Mutating a minibinder against a Ktedonobacter EVE domain-containing protein

The target was an EVE domain-containing protein from Ktedonobacter, possibly a single domain of it.

Target sequence: MYIPTYWLKLYTEETWQEFLNNARGEISGFHESRWSIVQQVRPGDYLICYLTGVSRLIGILEVVSEAFEDSTPIWKNEVFPCRLKVKPVIRLTPETGVPIKHLRDQLTIFENRNNPRAWIGHVRASPAKWETSDGEVIVAALKEAQKNPVIRPLTKRRETSKSQSST

Starting minibinder sequence: MENIELLRAEIYPERELYFFKKDGELYELELQYTEEYDEEEENITLSVLLFKDGEIISFEDVNISSDEEFLKLREEYKKKYLQ

A model of the two together, with the target as the first chain:
């Protein structure tokens, strides 16, 4: 019997928007160096969408294909050729995303109380396998946020392109 | 020095990736410049990740208080892993 796995998927505001606009919310992509771990993702698994910078959980996607290679442009600054087809289970916006630290007492990634910054290692690379119990906590939190949204404005840094100066 | 061979570097605005071989094994060093803001903290950090076989085998996260400190730490970590 296969038990679905929850995988972290990182987005910036820009790559999240490009995912929605240029991939129709249906293709997720990863750097070519992640090919071996992306190939472990199976149809029926979930992607936990984490928005960097503001540290918010913004969605759950269901994986609906095995990994495939495709260099067709979707994102402006990187190709991300290791791809999965996905469909939305829960989709919030950056402003209605759930701050991950609001779940501090419920997620295993925060269990290391001796180092209050240890959780950060769990949100700096994707895909990354997370505990099923953490995935379930997040699904419940995102369902609640979808039903009763709270709007949290983005910071000034994330509101200006200069704070993200890439070129 | 003789045991380390840099194979490729990819430089992005907020992260740098270095693919290298050490004692015949393939590794990736990733240096991430991260700005995070929340109700409790405003942090600018350098995150340093070492990967082997797609898995993180070393993680460090260091607060940065100035551009000078960032440049110094970035070069120190590059020297530590790539030289």
């Amino acid at each position: 019997m296969y038990i679905p796995t929850y995988w972290l998927k990182l987005y910036t505001e820009e790559t999240w928007q490009e995912f929605l606009n240029n991939a129709r919310g249906e293709i997720s992509g990863f750097h070519e160096s992640r090919w071996s771990i992306v190939q472990q993702v199976r149809p029926g698994d979930y992607l936990i969408c984490y928005l960097t910078g503001v540290s918010r959980l913004i969605g759950i996607l269901e994986v609906v294909s095995e990994a495939f290679e495709d260099s067709t442009p979707i994102w402006k600054n990187e190709v991300f050729p290791c791809r999965l087809k996905v469909k939305p289970v829960i989709r919030l916006t950056p402003e209605t995303g759930v701050p991950i630290k609001h779940l501090r007492d419920q997620l295993t990634i925060f269990e290391n109380r001796n180092n209050p910054r240890a959780w950060i290692g769990h949100v700096r690379a994707s895909p990354a396998k997370w505990e099923t119990s953490d995935g379930e906590v997040i699904v419940a939190a995102l369902k609640e946020a979808q039903k009763n949204p709270v709007i949290r404005p983005l910071t000034k840094r994330r509101e200006t392109s200069k704070s993200q100066s890439s070129t | 020095m003789e045991n380390i061979e840099l194979l490729r570097a990819e430089i992005y605005p907020e992260r740098e990736l270095y693919f290298f071989k050490k004692d015949g094994e393939l590794y990736e060093l990733e240096l991430q410049y991260t700005e995070e803001y929340d109700e409790e903290e405003e942090n600018i950090t350098l995150s340093v990740l070492l990967f082997k076989d797609g898995e993180i085998i070393s993680f460090e996260d260091v607060n940065i208080s100035s551009d000078e400190e960032f440049l110094k730490l970035r070069e120190e970590y590059k020297k530590k892993y790539l030289q």

Every structure and outcome described here was computed, and none was measured in an experiment.

The first variant put glutamine in place of the binder's Phe59 and was far inferior to the starting sequence by the score. The phenylalanine, on the fifth strand, had rested against Ile120 and Gly121 in a target helix. With glutamine, the complex could not be modelled reliably. A polar amide was probably a poor substitute for a broad ring on this nonpolar patch.

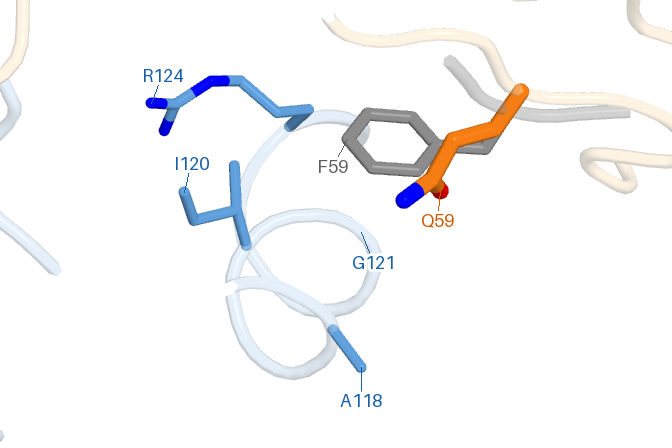
Glutamine (orange) in place of Phe59 (gray), overlaid on the earlier design's pose, with target Ala118, Ile120, Gly121 and Arg124 in blue. In every panel, a dashed line is a polar contact in that particular model; only those that persist from model to model count as bonds in the text.

Asparagine in place of Glu14, in a binder loop, outperformed the starting sequence in silico. Neither residue made a lasting contact with the target, although binder Glu39 gained a salt bridge to target Arg152 elsewhere. The contacts at position 14 did not explain the gain. This variant became the parent sequence for subsequent mutations.

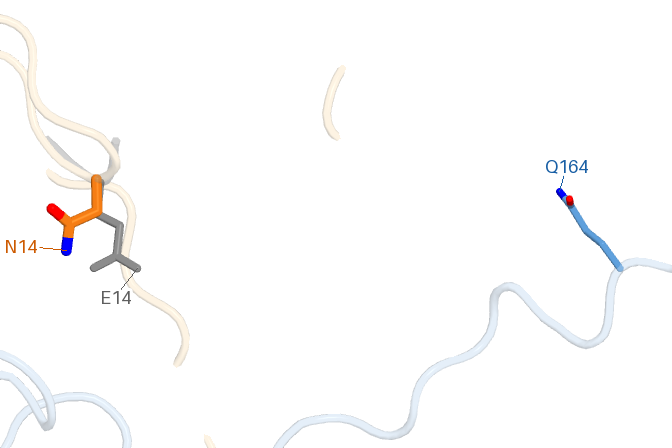
Asparagine in place of Glu14, shown with target Gln164.

Tryptophan in place of Ile44, on the binder's fourth strand, was expected to reduce affinity. Isoleucine had only grazed target Arg157, whereas tryptophan lay against Arg158. The bridge from binder Glu39 to target Arg152 disappeared, so the bulky ring may have won its contact at the expense of the nearby fit. Ile44 was retained.

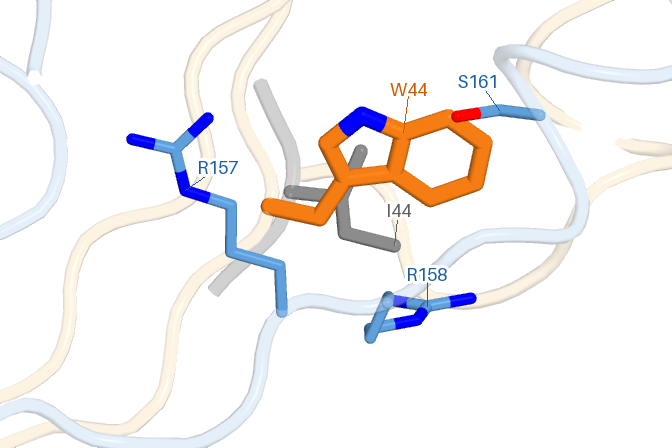
Tryptophan in place of Ile44, with target Arg157, Arg158 and Ser161.

With proline in place of Asn43, on the same strand, the binder underperformed the parent sequence in silico. Asparagine had brushed target Arg117 and Arg157, while proline brushed only Arg117, and binder Thr34 lost contact with target Arg124. Proline lacks a backbone amide hydrogen and may have distorted the strand. The mutation was dropped.

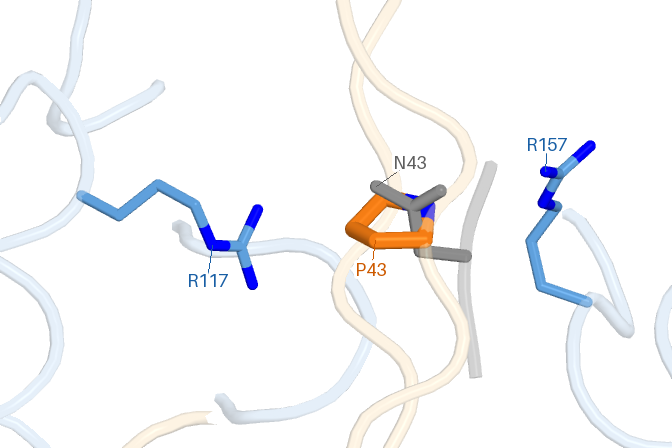
Proline in place of Asn43, with target Arg117 and Arg157.

A variant with alanine in place of Arg15 was far inferior by the score. From the binder's second strand, the arginine had formed a salt bridge with Glu78 in a target loop. Alanine has neither the reach nor the charge for this, and no dependable binding arrangement emerged, suggesting that the pair helped anchor the binder. Arg15 stayed.

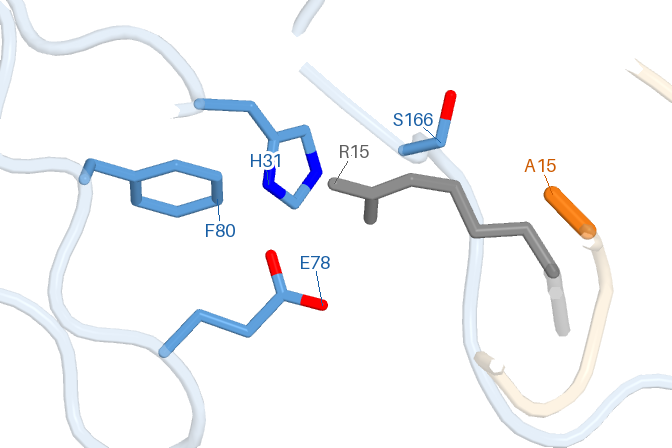
Alanine in place of Arg15, with target His31, Glu78, Phe80 and Ser166.

Glutamine in place of Asp38, on the binder's third strand, was expected to reduce affinity. Aspartate had paired with target Lys101, while glutamine lay against target Val54 and hydrogen-bonded to its backbone. Binder Glu39 and Glu40 also lost their bridges to target Arg152 and Arg104, and binder Thr34 left target Arg124. A neutral amide apparently suited this basic region less well than an acid, and Asp38 was kept.

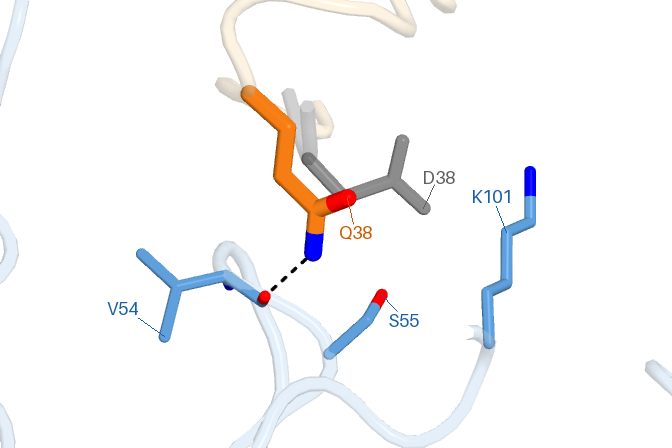
Glutamine in place of Asp38, with target Val54, Ser55 and Lys101.

Asparagine in place of Ser47, on the binder's fourth strand, was about level with the parent sequence by the score. Both small polar residues touched target Arg124 and hydrogen-bonded to it, which probably explained the tolerance. Binder Thr34 again lost contact with Arg124, so that loss did not always bring a penalty. Serine remained.

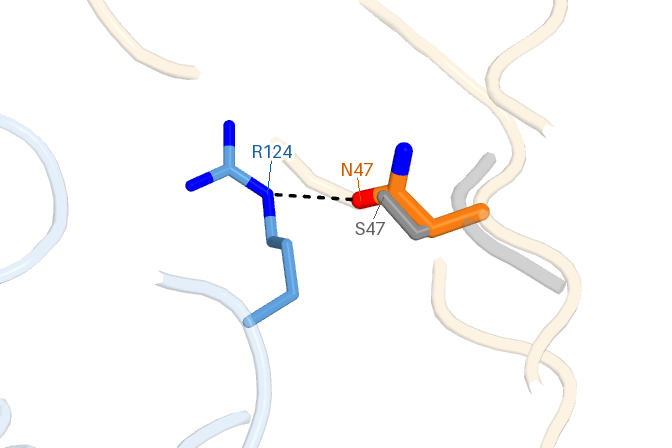
Asparagine in place of Ser47, with target Arg124.

Serine in place of Gln32, on the binder's third strand, underperformed in silico by a wide margin. Glutamine had lain along target Arg124 and hydrogen-bonded to its backbone, but serine, presumably too short, held no persistent contact. Binder Ser47 no longer nestled against Arg124, and the bridge from binder Glu40 to target Arg104 was lost too. Gln32 was retained.

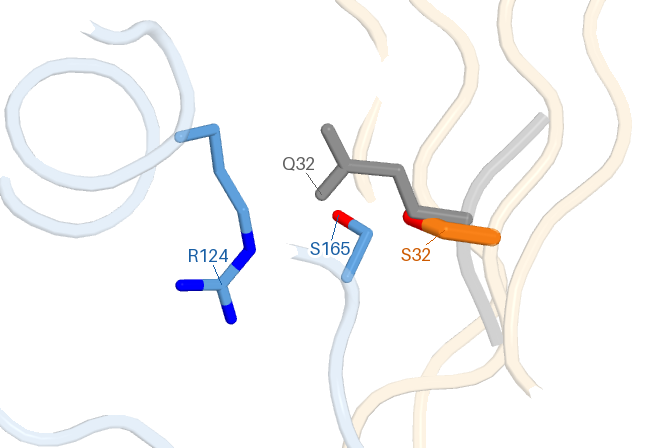
Serine in place of Gln32, with target Arg124 and Ser165.

The variant with asparagine in place of Phe51 was expected to reduce affinity sharply. On the binder's fourth strand, the ring had sat against target Arg34 and Ala125. The mutant complex could not be placed with confidence, plausibly because a small polar side chain could not cover the same surface. The parent sequence was unchanged.

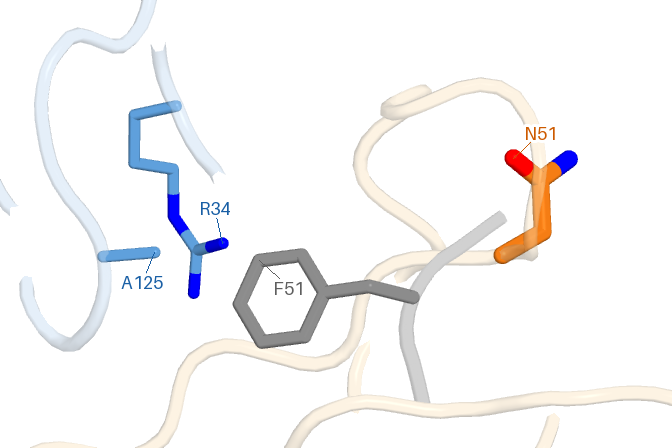
Asparagine in place of Phe51, overlaid on the earlier design's pose, with target Arg34 and Ala125.

Leucine in place of Phe19, on the binder's second strand, was inferior by the score. Phenylalanine had leaned on target His31 and Ser33, and leucine engaged neither consistently. Hydrophobicity alone seemed insufficient, with the ring's reach or flat shape likely to matter. Leucine was not adopted.

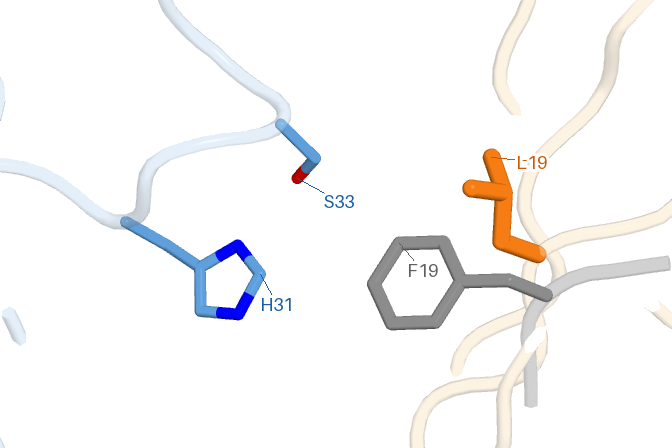
Leucine in place of Phe19, with target His31 and Ser33.

Aspartate in place of Phe19 also underperformed the parent sequence in silico. It too gave up the contacts with target His31 and Ser33, and a new hydrogen bond from binder Glu36 to target Tyr50 did not compensate. Since a nonpolar and a charged replacement both fell short, the missing ring was the simplest explanation. Phe19 stayed.

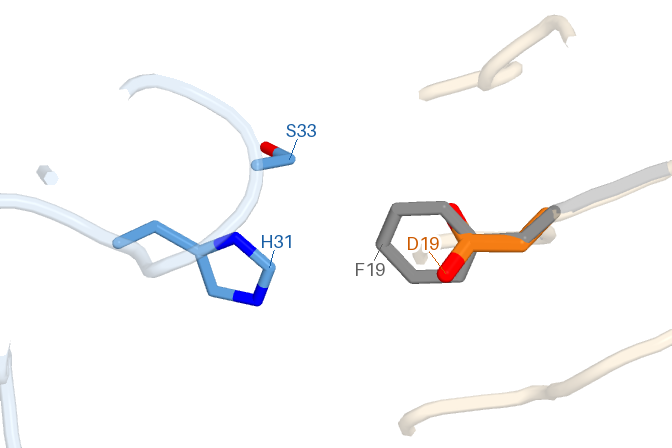
Aspartate in place of Phe19, with target His31 and Ser33.

Lysine in place of Phe59 was expected to reduce affinity greatly. In the parent sequence, the ring covered target Ile120 and Gly121 and also reached Arg124. As with glutamine, the modelled binding arrangement was unreliable. Both results pointed to the loss of a large nonpolar face, and lysine may have added repulsion from Arg124. Phe59 was kept.

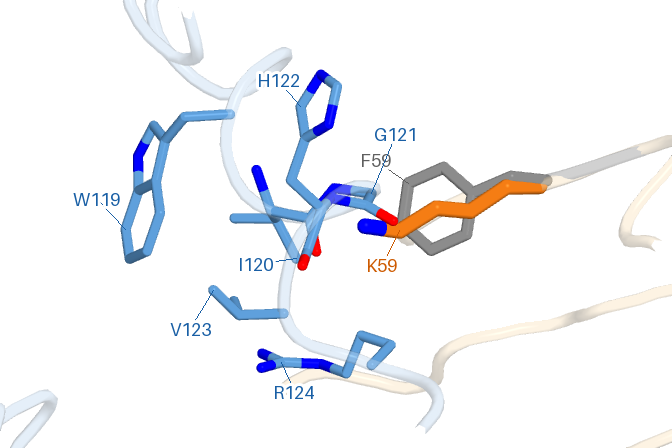
Lysine in place of Phe59, overlaid on the earlier design's pose, with target Trp119, Ile120, Gly121, His122, Val123 and Arg124.

With lysine in place of Phe51, the variant was far inferior by the score. The ring that had met target Arg34 and Ala125 was gone, and no trustworthy complex was predicted. A positive charge beside Arg34 may have hurt, but neutral asparagine had fared poorly too, so the lost aromatic surface was the likelier common cause. Phe51 remained.

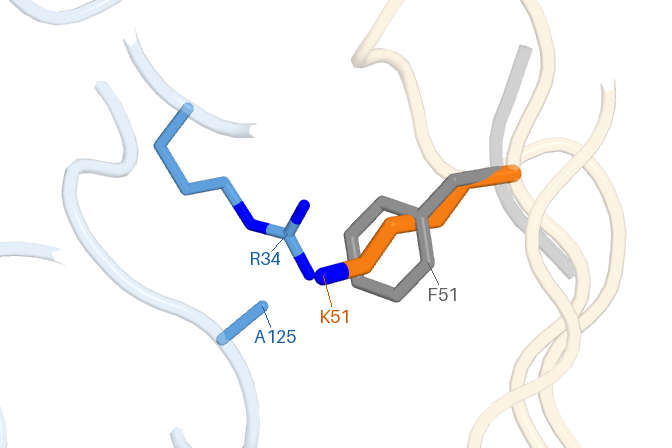
Lysine in place of Phe51, overlaid on the earlier design's pose, with target Arg34 and Ala125.

Valine in place of Thr34, on the binder's third strand, was expected to enhance affinity. Both residues rested against target Arg124, so no new contact accounted for the gain. Valine has a methyl group where threonine has a hydroxyl, which may have better suited the aliphatic part of the arginine or stabilized the strand. This variant, carrying Asn14 and Val34, became the parent sequence.

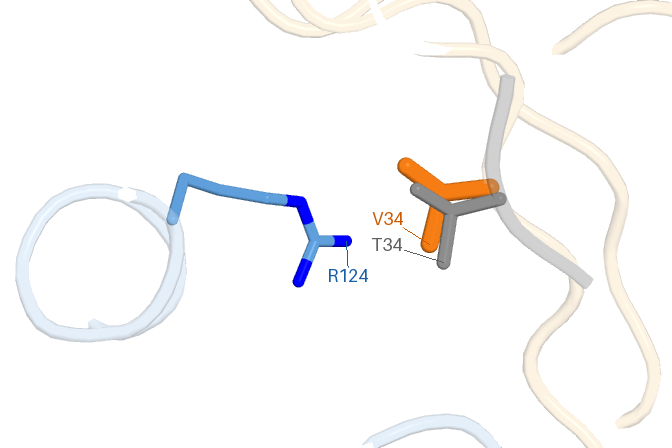
Valine in place of Thr34, with target Arg124.

Lysine in place of Val62, on the binder's fifth strand, performed much like the new parent sequence in silico. Neither side chain engaged the target consistently, which probably explained why a charge was tolerated. The mutation was not carried forward.

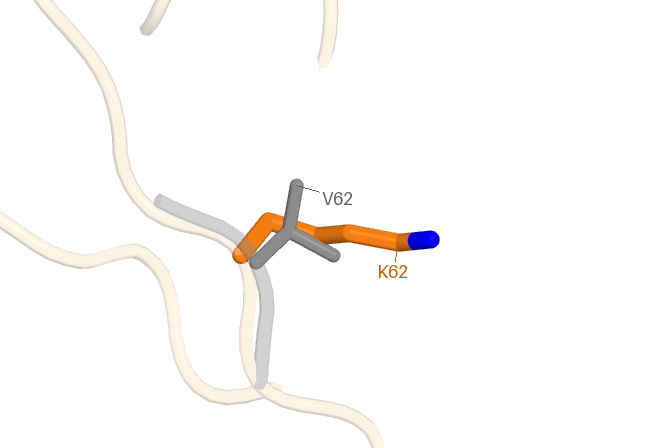
Lysine in place of Val62, with no target residue near enough to be drawn.

Isoleucine in place of Glu39, in a binder loop, was inferior by the score. Glutamate had hydrogen-bonded to target His102 and formed a salt bridge with Arg152, whereas isoleucine only skimmed Arg152. A hydrocarbon side chain could supply neither polar interaction, the likely reason for the decline. Glu39 was retained.

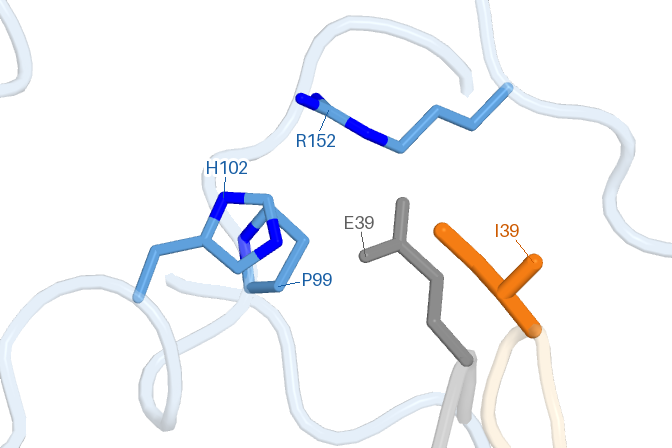
Isoleucine in place of Glu39, with target Pro99, His102 and Arg152.

Aspartate in place of Tyr37, on the binder's third strand, left predicted affinity essentially unchanged. Tyrosine had lain against target Gly53, Val54, Thr155 and Lys156. Aspartate gave up those contacts but formed a salt bridge with target Arg157, and the backbone-to-backbone hydrogen bond with Gly53 survived. The charge pair may have offset the lost packing. Tyr37 was kept.

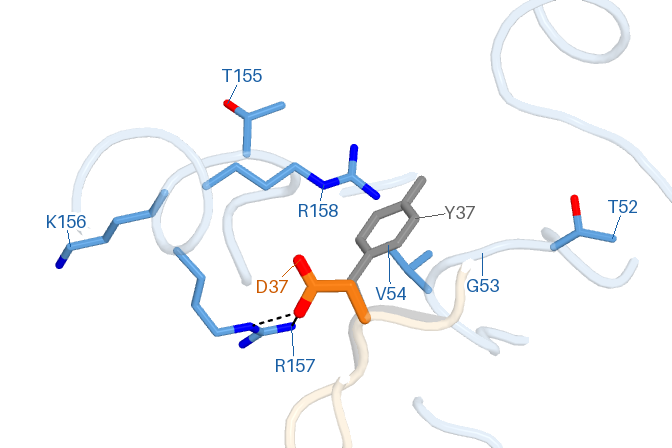
Aspartate in place of Tyr37, with target Thr52, Gly53, Val54, Thr155, Lys156, Arg157 and Arg158.

The best design overall carried asparagine in place of Glu14 and valine in place of Thr34. It was far superior to the starting sequence by the score, and its interface was predicted with confidence.

Final sequence: MENIELLRAEIYPNRELYFFKKDGELYELELQYVEEYDEEEENITLSVLLFKDGEIISFEDVNISSDEEFLKLREEYKKKYLQ

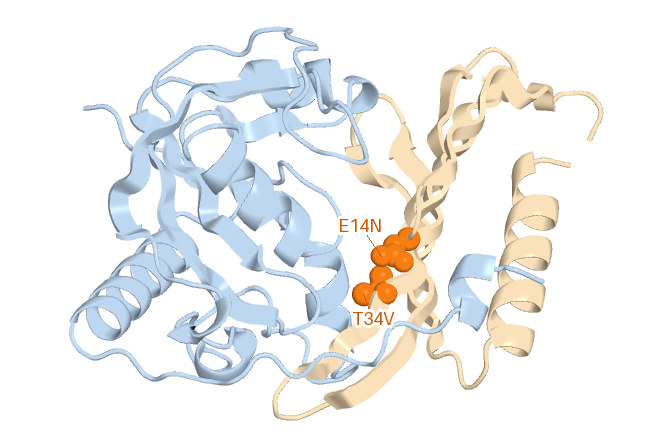
The whole final complex, with the target in pale blue, the binder in pale orange and the side chains that differ from the start as orange spheres.

The predictions favored a binder whose strands presented aromatic rings to the target: Phe59 against target Ile120, Gly121 and Arg124, Phe51 against target Arg34 and Ala125, and Phe19 against target His31 and Ser33. Around target Arg124, they favored the reach and hydrogen bonding of glutamine at binder position 32 and valine over threonine at 34, with either serine or asparagine acceptable at 47.

They also favored complementary charges, with binder Arg15 facing target Glu78 and binder Asp38 and Glu39 facing target Lys101 and Arg152. Binder Glu40, Glu41 and Glu42 extended this acidic stretch toward the basic target surface, though they were never mutated. Position 37 accepted tyrosine or aspartate with its backbone hydrogen bond intact, position 62 tolerated lysine, and asparagine was preferred at 14 for no clear reason.

The changes to avoid, by these predictions, were above all polar or charged replacements for Phe51 and Phe59 and the shortening of Arg15 or Gln32. Smaller penalties followed from removing the ring at 19, neutralizing Asp38 or Glu39, or putting proline at 43 or tryptophan at 44.